# Editing a nanobody against a DUF4286 family protein

Target, a DUF4286 family protein from Actinomycetes: MVDMFTYTVIADFADDQAREDYLTWMRDGHTAKVIELGAAVSGQVARLDDGRVESRYIFPDRATFTAYESGPAIELRAEGARFTVAGKVTLTRHTGEIVFDG

Starting nanobody (VHH): EVQLVESGGGLVQPGGSLRLSCAASGRTDSIILEAWFRQAPGQEREFVAGIFLKSGGTLYADSVRGRFTNSRDNSKNTLYLQMNSLRAEDTAVYYCAALAPRYLGGGYTEMYVDYWGQGTLVTVSS

Predicted structure:
Amino acid sequence: MVDMFTYTVIADFADDQAREDYLTWMRDGHTAKVIELGAAVSGQVARLDDGRVESRYIFPDRATFTAYESGPAIELRAEGARFTVAGKVTLTRHTGEIVFDG
Amino acid sequence: EVQLVESGGGLVQPGGSLRLSCAASGRTDSIILEAWFRQAPGQEREFVAGIFLKSGGTLYADSVRGRFTNSRDNSKNTLYLQMNSLRAEDTAVYYCAALAPRYLGGGYTEMYVDYWGQGTLVTVSS
Repeated sequence: MVDMFTYTVIADFADDQAREDYLTWMRDGHTAKVIELGAAVSGQVARLDDGRVESRYIFPDRATFTAYESGPAIELRAEGARFTVAGKVTLTRHTGEIVFDG
Repeated sequence: EVQLVESGGGLVQPGGSLRLSCAASGRTDSIILEAWFRQAPGQEREFVAGIFLKSGGTLYADSVRGRFTNSRDNSKNTLYLQMNSLRAEDTAVYYCAALAPRYLGGGYTEMYVDYWGQGTLVTVSS
């Protein structure tokens, strides 16, 4: 039985330059910080066919994600505010319990 | 409630310097990051510089790194932006912003600008 927890961020962009800047920031350290500081099992970033970017993290359980959410996530999201506050990047976040492996 | 009041804008020649101030009043204990944004005519607001209130760590946009210094005087509750080596493309209205987490449904938080200042105009022109 899989009791792990998924955390997904979908980013939409005002233009192609915003997407490039966001992906560079993600590649140059942000994704790694989420995994390390959040104790995530894994993370991956995908460019969706419609031009959006999906960042998907797997956490060992909800409690581990909750600790990340109330701790390290605060400053990490503040670092990312430079993309979101000006409207260049719009983020949607999703969380959920992993109920089975296919 | 927090009020943010910017000052220090003006007309300056390329290569010149200005120092912007943002005086905060009210309770700031929930604020995580104080930042400067700017908006040139016909463009969206863009991030310029930020400072984390707890650690003092700083963030800079690539376009201003090395030229601008963000700092804070905690005793005066005032954020500063020292702008050196100014260029025509730095012309904009500069806004002070205070960012705090908000708890959303579903058990997670987002970082929002809770408070904006009114803005101060910086014009860099020959």

The site is largely helical. Binder CDR1 and CDR2 rest on target I74, E75, A78 and E79, while the framework covers target R82 and V85. CDR3 touches target I74, R77, A78 and V85 and extends to E69 and the strand residue R93.

All structures and binding changes here come from a prediction model, with no laboratory measurement. Residues are numbered sequentially along each chain rather than by an antibody scheme. Each step edits the baseline, the best binder so far.

## 1. F52L and L99H

Binder F52, in CDR2, packs against target E75, A78 and E79, and L99, in CDR3, grazes target A81 and V85. With both replaced, predicted binding is weaker, and the edits are dropped. The model cannot place the variant reliably, and the pairing leaves neither edit individually to blame.

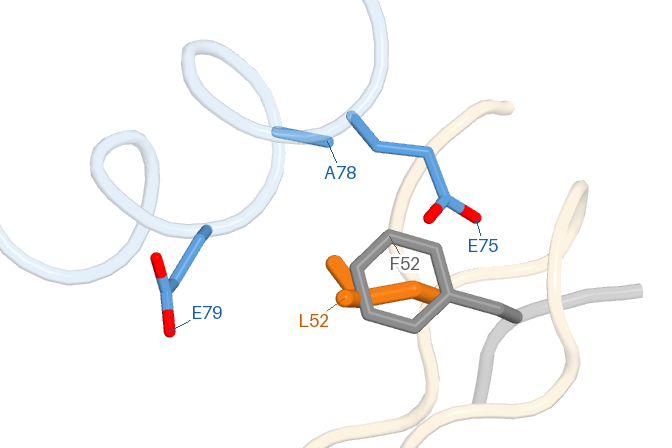
F52L beside target E75, A78 and E79, with the old side chain gray, the new one orange and target residues blue. Throughout, dashed lines are the polar contacts of just the one model drawn; some don't hold up in repeat predictions, and the text doesn't count them.

## 2. L99P and Y108N

Proline replaces L99, near target A81 and V85, and asparagine replaces CDR3's Y108, which lies against target E69 and R93. This variant is less likely to bind, by the model, and has no dependable pose. Proline may distort the loop, or asparagine may offer too little packing surface. The baseline stays.

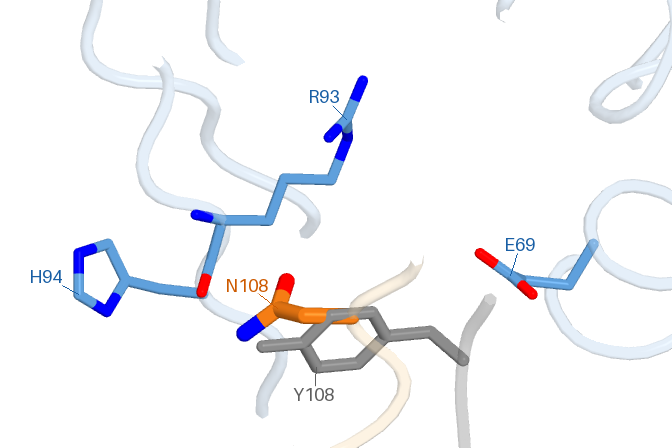
Y108N overlaid on the baseline pose, with target E69, R93 and H94.

## 3. F52N and E110D

F52 covers target E75, A78 and E79, while E110 in CDR3 forms a salt bridge with target R93. The pair weakens predicted binding and is discarded. No reliable complex emerges. Asparagine gives up a nonpolar surface and aspartate shortens the charge's reach, so either could be responsible.

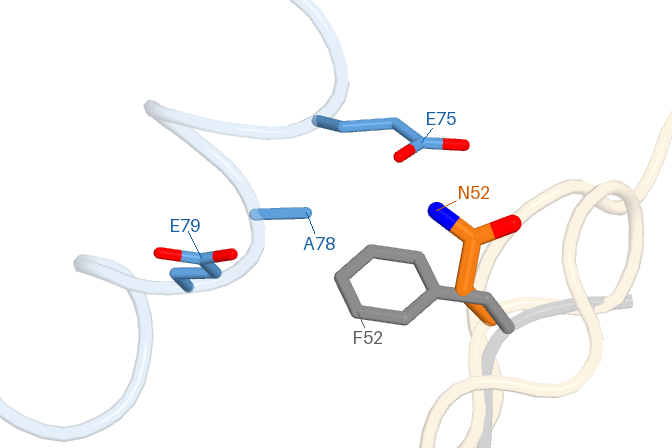
F52N overlaid on the baseline pose, with target E75, A78 and E79.

## 4. L99F

A lone edit enlarges L99, which only brushes target A81 and V85. By the model, the nanobody becomes less likely to bind, so leucine stays. The pose is uncertain, and the contacts offer no explanation.

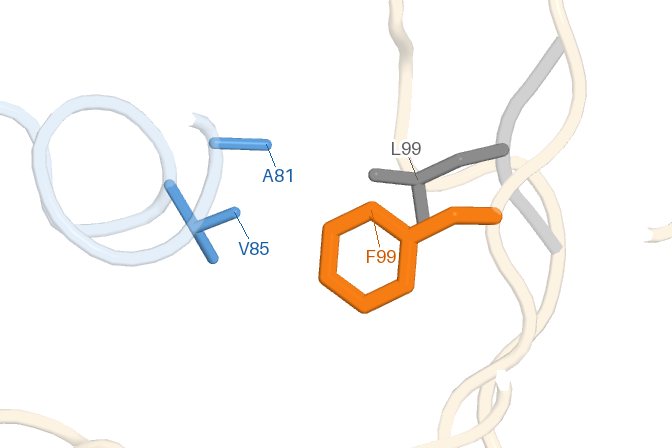
L99F with target A81 and V85.

## 5. F52Y

This edit adds a hydroxyl to the ring lying on target E75, A78 and E79. Predicted binding is weaker, and the edit is not kept. Although no trustworthy pose is available, the result suggests that this spot accommodates extra length or polarity poorly.

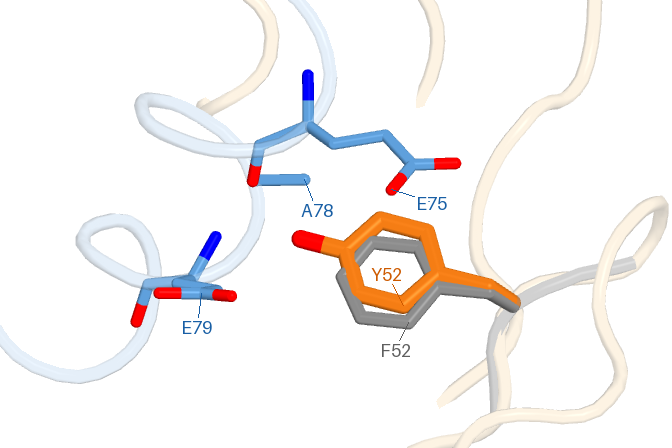
F52Y overlaid on the baseline pose, with target E75, A78 and E79.

## 6. F52L

Leucine alone now replaces the ring on target E75, A78 and E79. Predicted binding is stronger, and F52L enters the baseline.

L52 packs only against target E75, but binder S55 gains backbone and side-chain hydrogen bonds to that glutamate. A smaller nonpolar residue probably lets CDR2 settle where these bonds can form. The result also points to L99H, alone or in combination, as the liability in step 1.

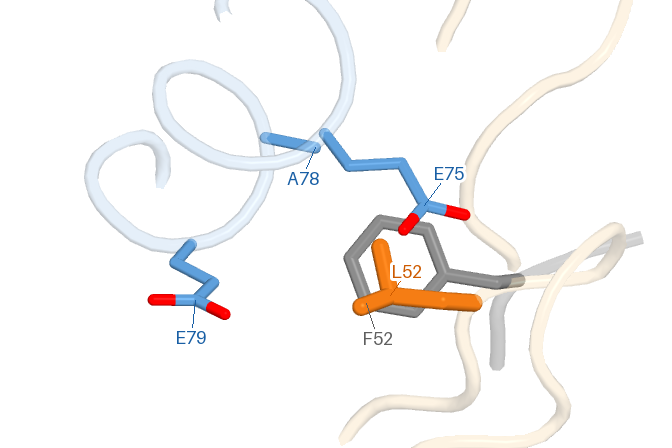
F52L with target E75, A78 and E79.

## 7. T109F

In the baseline, T109 of CDR3 engages target R77 through a backbone hydrogen bond. Phenylalanine here makes the binder more likely to bind, by the model, and is carried forward.

F109 keeps that bond and packs against target E69, A73, I74 and R77, while binder K54 gains a backbone hydrogen bond to target E75. The ring appears to cover a patch that threonine left underused, made of nonpolar residues and the carbon stems of charged ones.

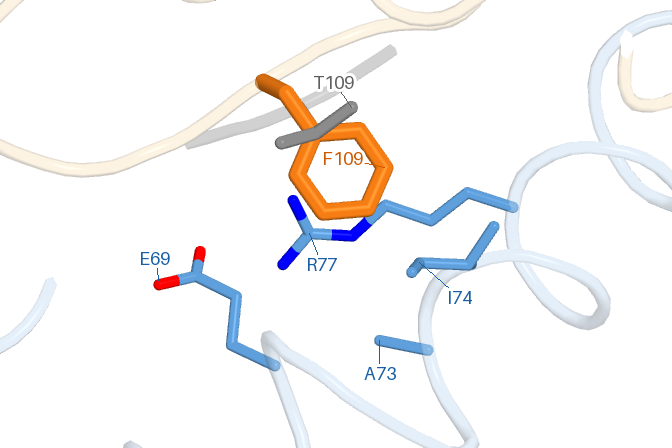
T109F with target E69, A73, I74 and R77.

## 8. L33V, L53D and L59R

L33 in CDR1 touches target A78. In CDR2, L53 skims target E75 and L59 rests on target E79. Predicted binding is far weaker with all three replaced, and the baseline stands.

The model finds no convincing placement. Aspartate might repel target E75, arginine might be unwelcome near target R82, and valine might fall short of target A78, but these effects cannot be separated.

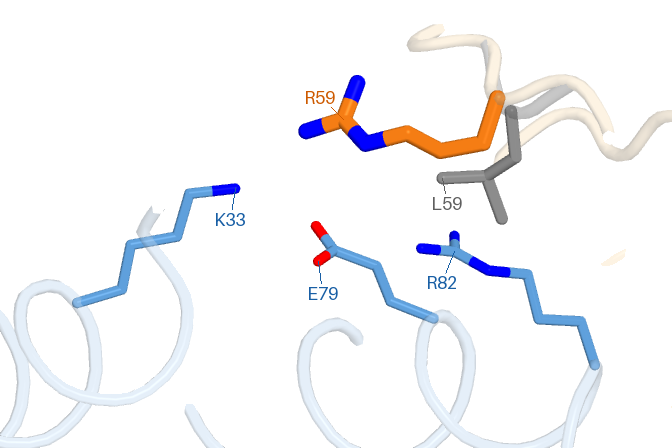
L59R overlaid on the baseline pose, with target K33, E79 and R82.

## 9. L99F and M111I

L99 lightly touches target A81 and V85, and M111, also in CDR3, packs against target I74, A78 and A81. Together the edits strengthen predicted binding, and both are adopted.

F99 packs on target A81, R82 and V85, and I111 on target R77, A78 and A81. Binder I32 gains contact with target A78 and L59 with target R82, while Y108 loses its packing on target R93. The likely benefit is a closer fit along the helix. Since L99F alone was unfavorable in step 4, the ring may need I111 or the intervening edits, or I111 may supply the gain.

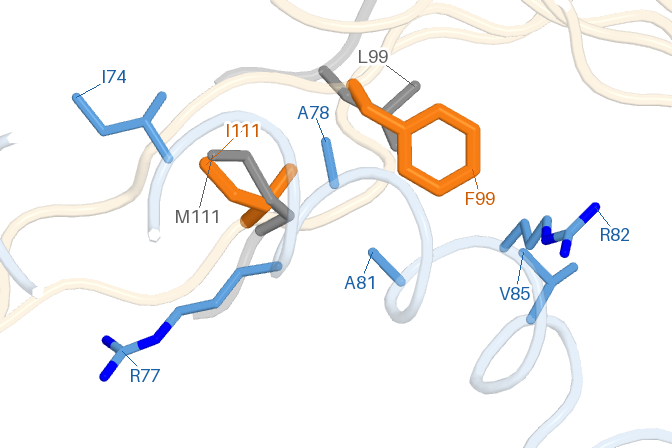
M111I and L99F with target I74, R77, A78, A81, R82 and V85.

## 10. I32V

This edit trims a carbon from I32 of CDR1, which packs against target I74, E75 and A78. Predicted binding is essentially unchanged, and isoleucine remains. V32 touches only target I74, suggesting that the lost contacts contribute little.

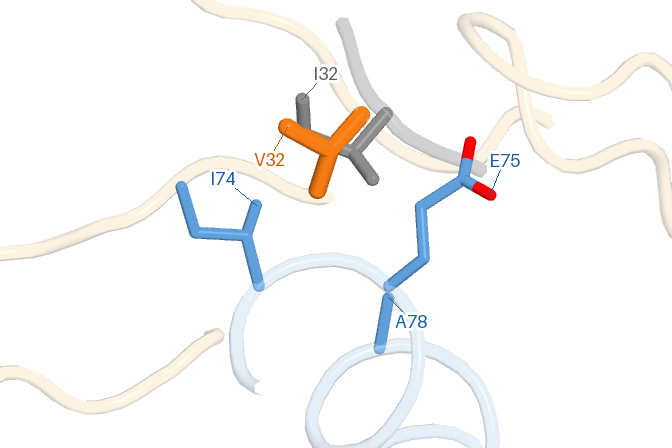
I32V with target I74, E75 and A78.

## 11. L53A

Alanine replaces L53, which makes glancing contact with target E75. The variant is about as likely to bind, by the model, so the baseline is retained. A53 grazes the same residue, and the leucine's bulk seems dispensable.

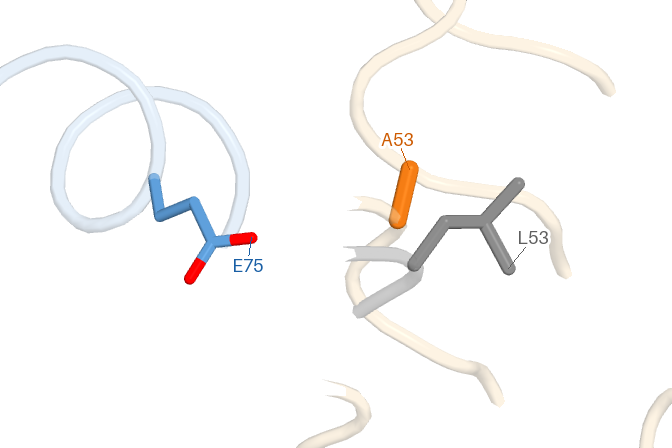
L53A with target E75.

## 12. L52H

L52 now sits against target E75 and E79. Histidine in its place makes predicted binding far weaker and is rejected. The model gives no secure pose. As with tyrosine, a polar ring seems ill suited here, even with acidic neighbors on the target.

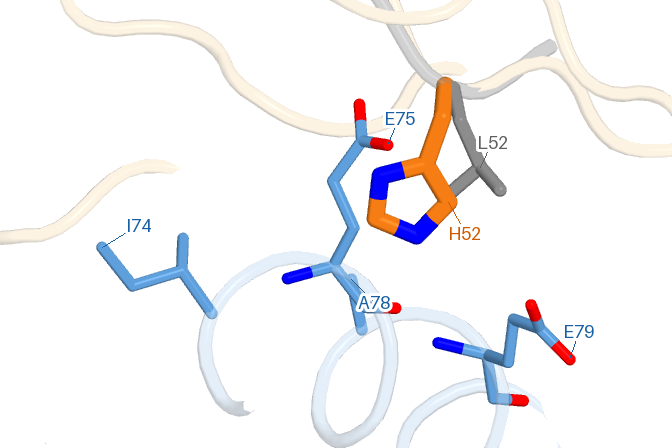
L52H overlaid on the baseline pose, with target I74, E75, A78 and E79.

## 13. F109I and E110P

F109 covers target E69, A73, I74 and R77, with a backbone hydrogen bond to R77. E110 packs on target R93 and forms a salt bridge with it. The double variant is much less likely to bind, by the model, and is set aside.

Its position on the target is unresolved. Losing the ring, losing the charge or constraining the backbone with proline could each contribute.

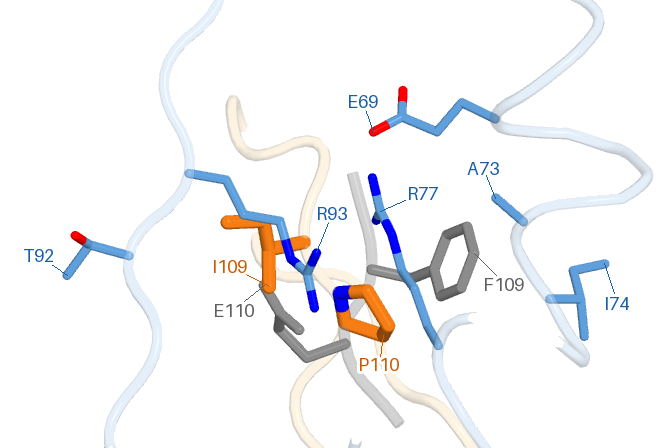
F109I and E110P overlaid on the baseline pose, with target E69, A73, I74, R77, T92 and R93.

## 14. T58P, A100E and Y108L

Neither T58 in CDR2 nor A100 in CDR3 steadily touches the target, and Y108 now just grazes target E69. Predicted binding stays about level, and none of the edits is kept.

L108 packs against target F65 and R93, while P58 and E100 make no steady contact. Binder I32 loses its packing on target E75, as does L59 on target R82. The gains and losses may cancel.

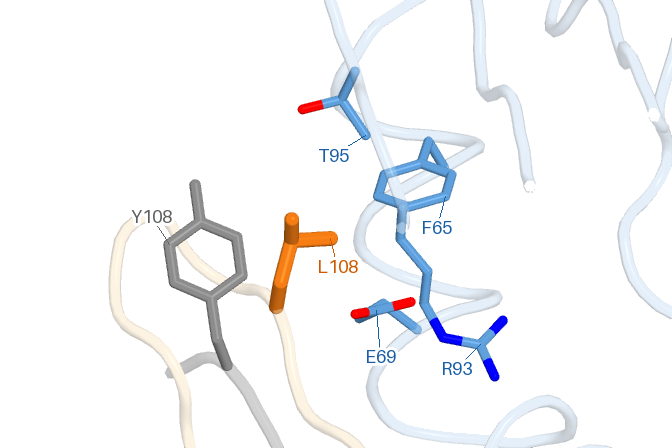
Y108L with target F65, E69, R93 and T95.

## 15. F109L

Leucine replaces the ring spanning target E69, A73, I74 and R77. The result is weaker predicted binding, so phenylalanine stays.

L109 preserves the backbone hydrogen bond to target R77 but packs only on I74. Binder Y108 regains contact with target R93, evidently without compensating. This patch seems to reward a broad aromatic face over hydrophobicity alone.

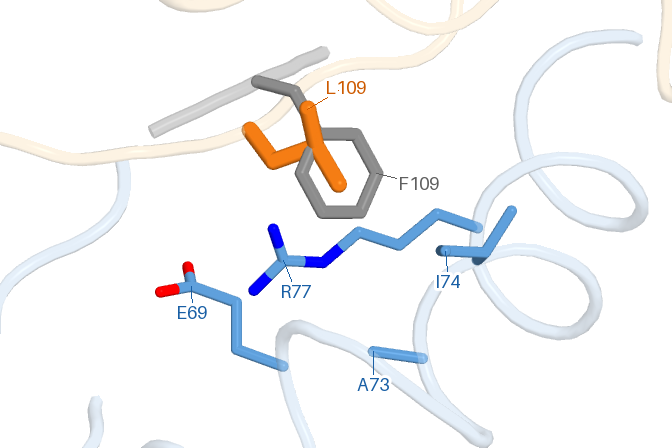
F109L with target E69, A73, I74 and R77.

## 16. G106S, Y108L and D114A

All three edits fall in CDR3, where G106 and D114 lack steady target contacts and Y108 brushes target E69. The combination is more likely to bind, by the model, and becomes the baseline.

L108 packs against target F65, R93 and T95, while S106 and A114 have no steady partners. Packing is lost between binder L59 and target R82, binder F99 and target V85, and binder E110 and target R93. Leucine may suit the surface where helix meets strand, but it brought no net gain with different companions in step 14. The other edits may help by shaping the loop, so credit belongs to the set.

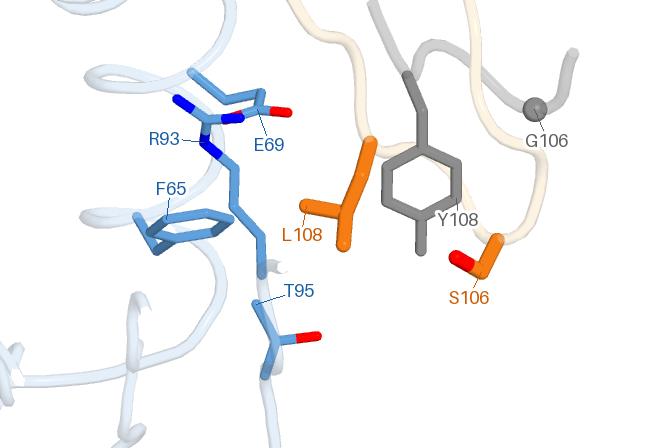
Y108L and G106S with target F65, E69, R93 and T95.

## 17. L59Y

Tyrosine replaces L59, which packs against target E79. Predicted binding weakens, and leucine is retained.

Y59 keeps the packing and adds a hydrogen bond to target E79, and binder F109 gains a backbone hydrogen bond to target E69. However, binder I32 loses its packing on target E75, and K54 loses its backbone hydrogen bond there. The larger side chain may shift the binder enough to cost more at target E75 than it gains elsewhere.

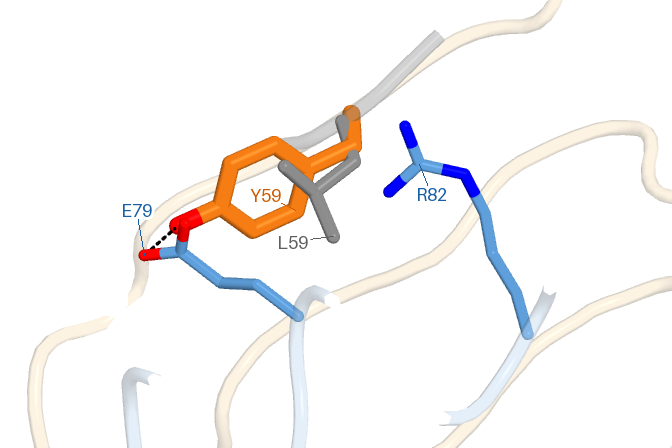
L59Y with target E79 and R82.

## What the predictions favor

The best design comes from step 16 and carries F52L, L99F, G106S, Y108L, T109F, M111I and D114A. Its predicted binding is far stronger than that of the starting nanobody, and its interface is modelled with confidence.

Final sequence: EVQLVESGGGLVQPGGSLRLSCAASGRTDSIILEAWFRQAPGQEREFVAGILLKSGGTLYADSVRGRFTNSRDNSKNTLYLQMNSLRAEDTAVYYCAAFAPRYLGSGLFEIYVAYWGQGTLVTVSS

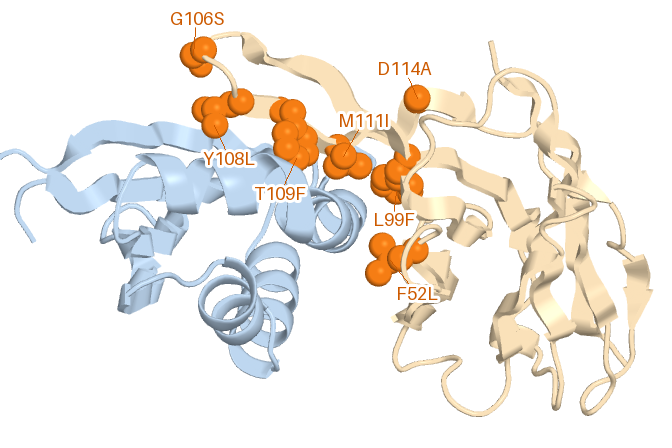
The final complex, with the target pale blue, the binder pale orange and side chains that differ from the start as orange spheres.

The predictions favor nonpolar coverage of the target's helical face, supported by hydrogen bonds to target E75 and R77. The clearest preferences are at binder positions 52 and 109. Leucine at 52 suits the surface by target E75 and E79, with binder K54 and S55 bonding to E75. Phenylalanine at 109 covers target E69, A73, I74 and R77.

Binder F99 and I111, along target R77, A78, A81 and R82, are supported only as a pair. Likewise, L108 on target F65, R93 and T95 is favored together with S106 and A114. Binder L33 and L59 rest on target A78 and E79, and framework F37, F47 and W116 cover target R82 and V85, while E44 and R45 reach target K88. Binder positions 32 and 53 tolerate smaller nonpolar side chains.

The predictions argue against polar rings at 52, leucine in place of the ring at 109, and tyrosine at 59, where an added hydrogen bond comes at the expense of contacts with target E75.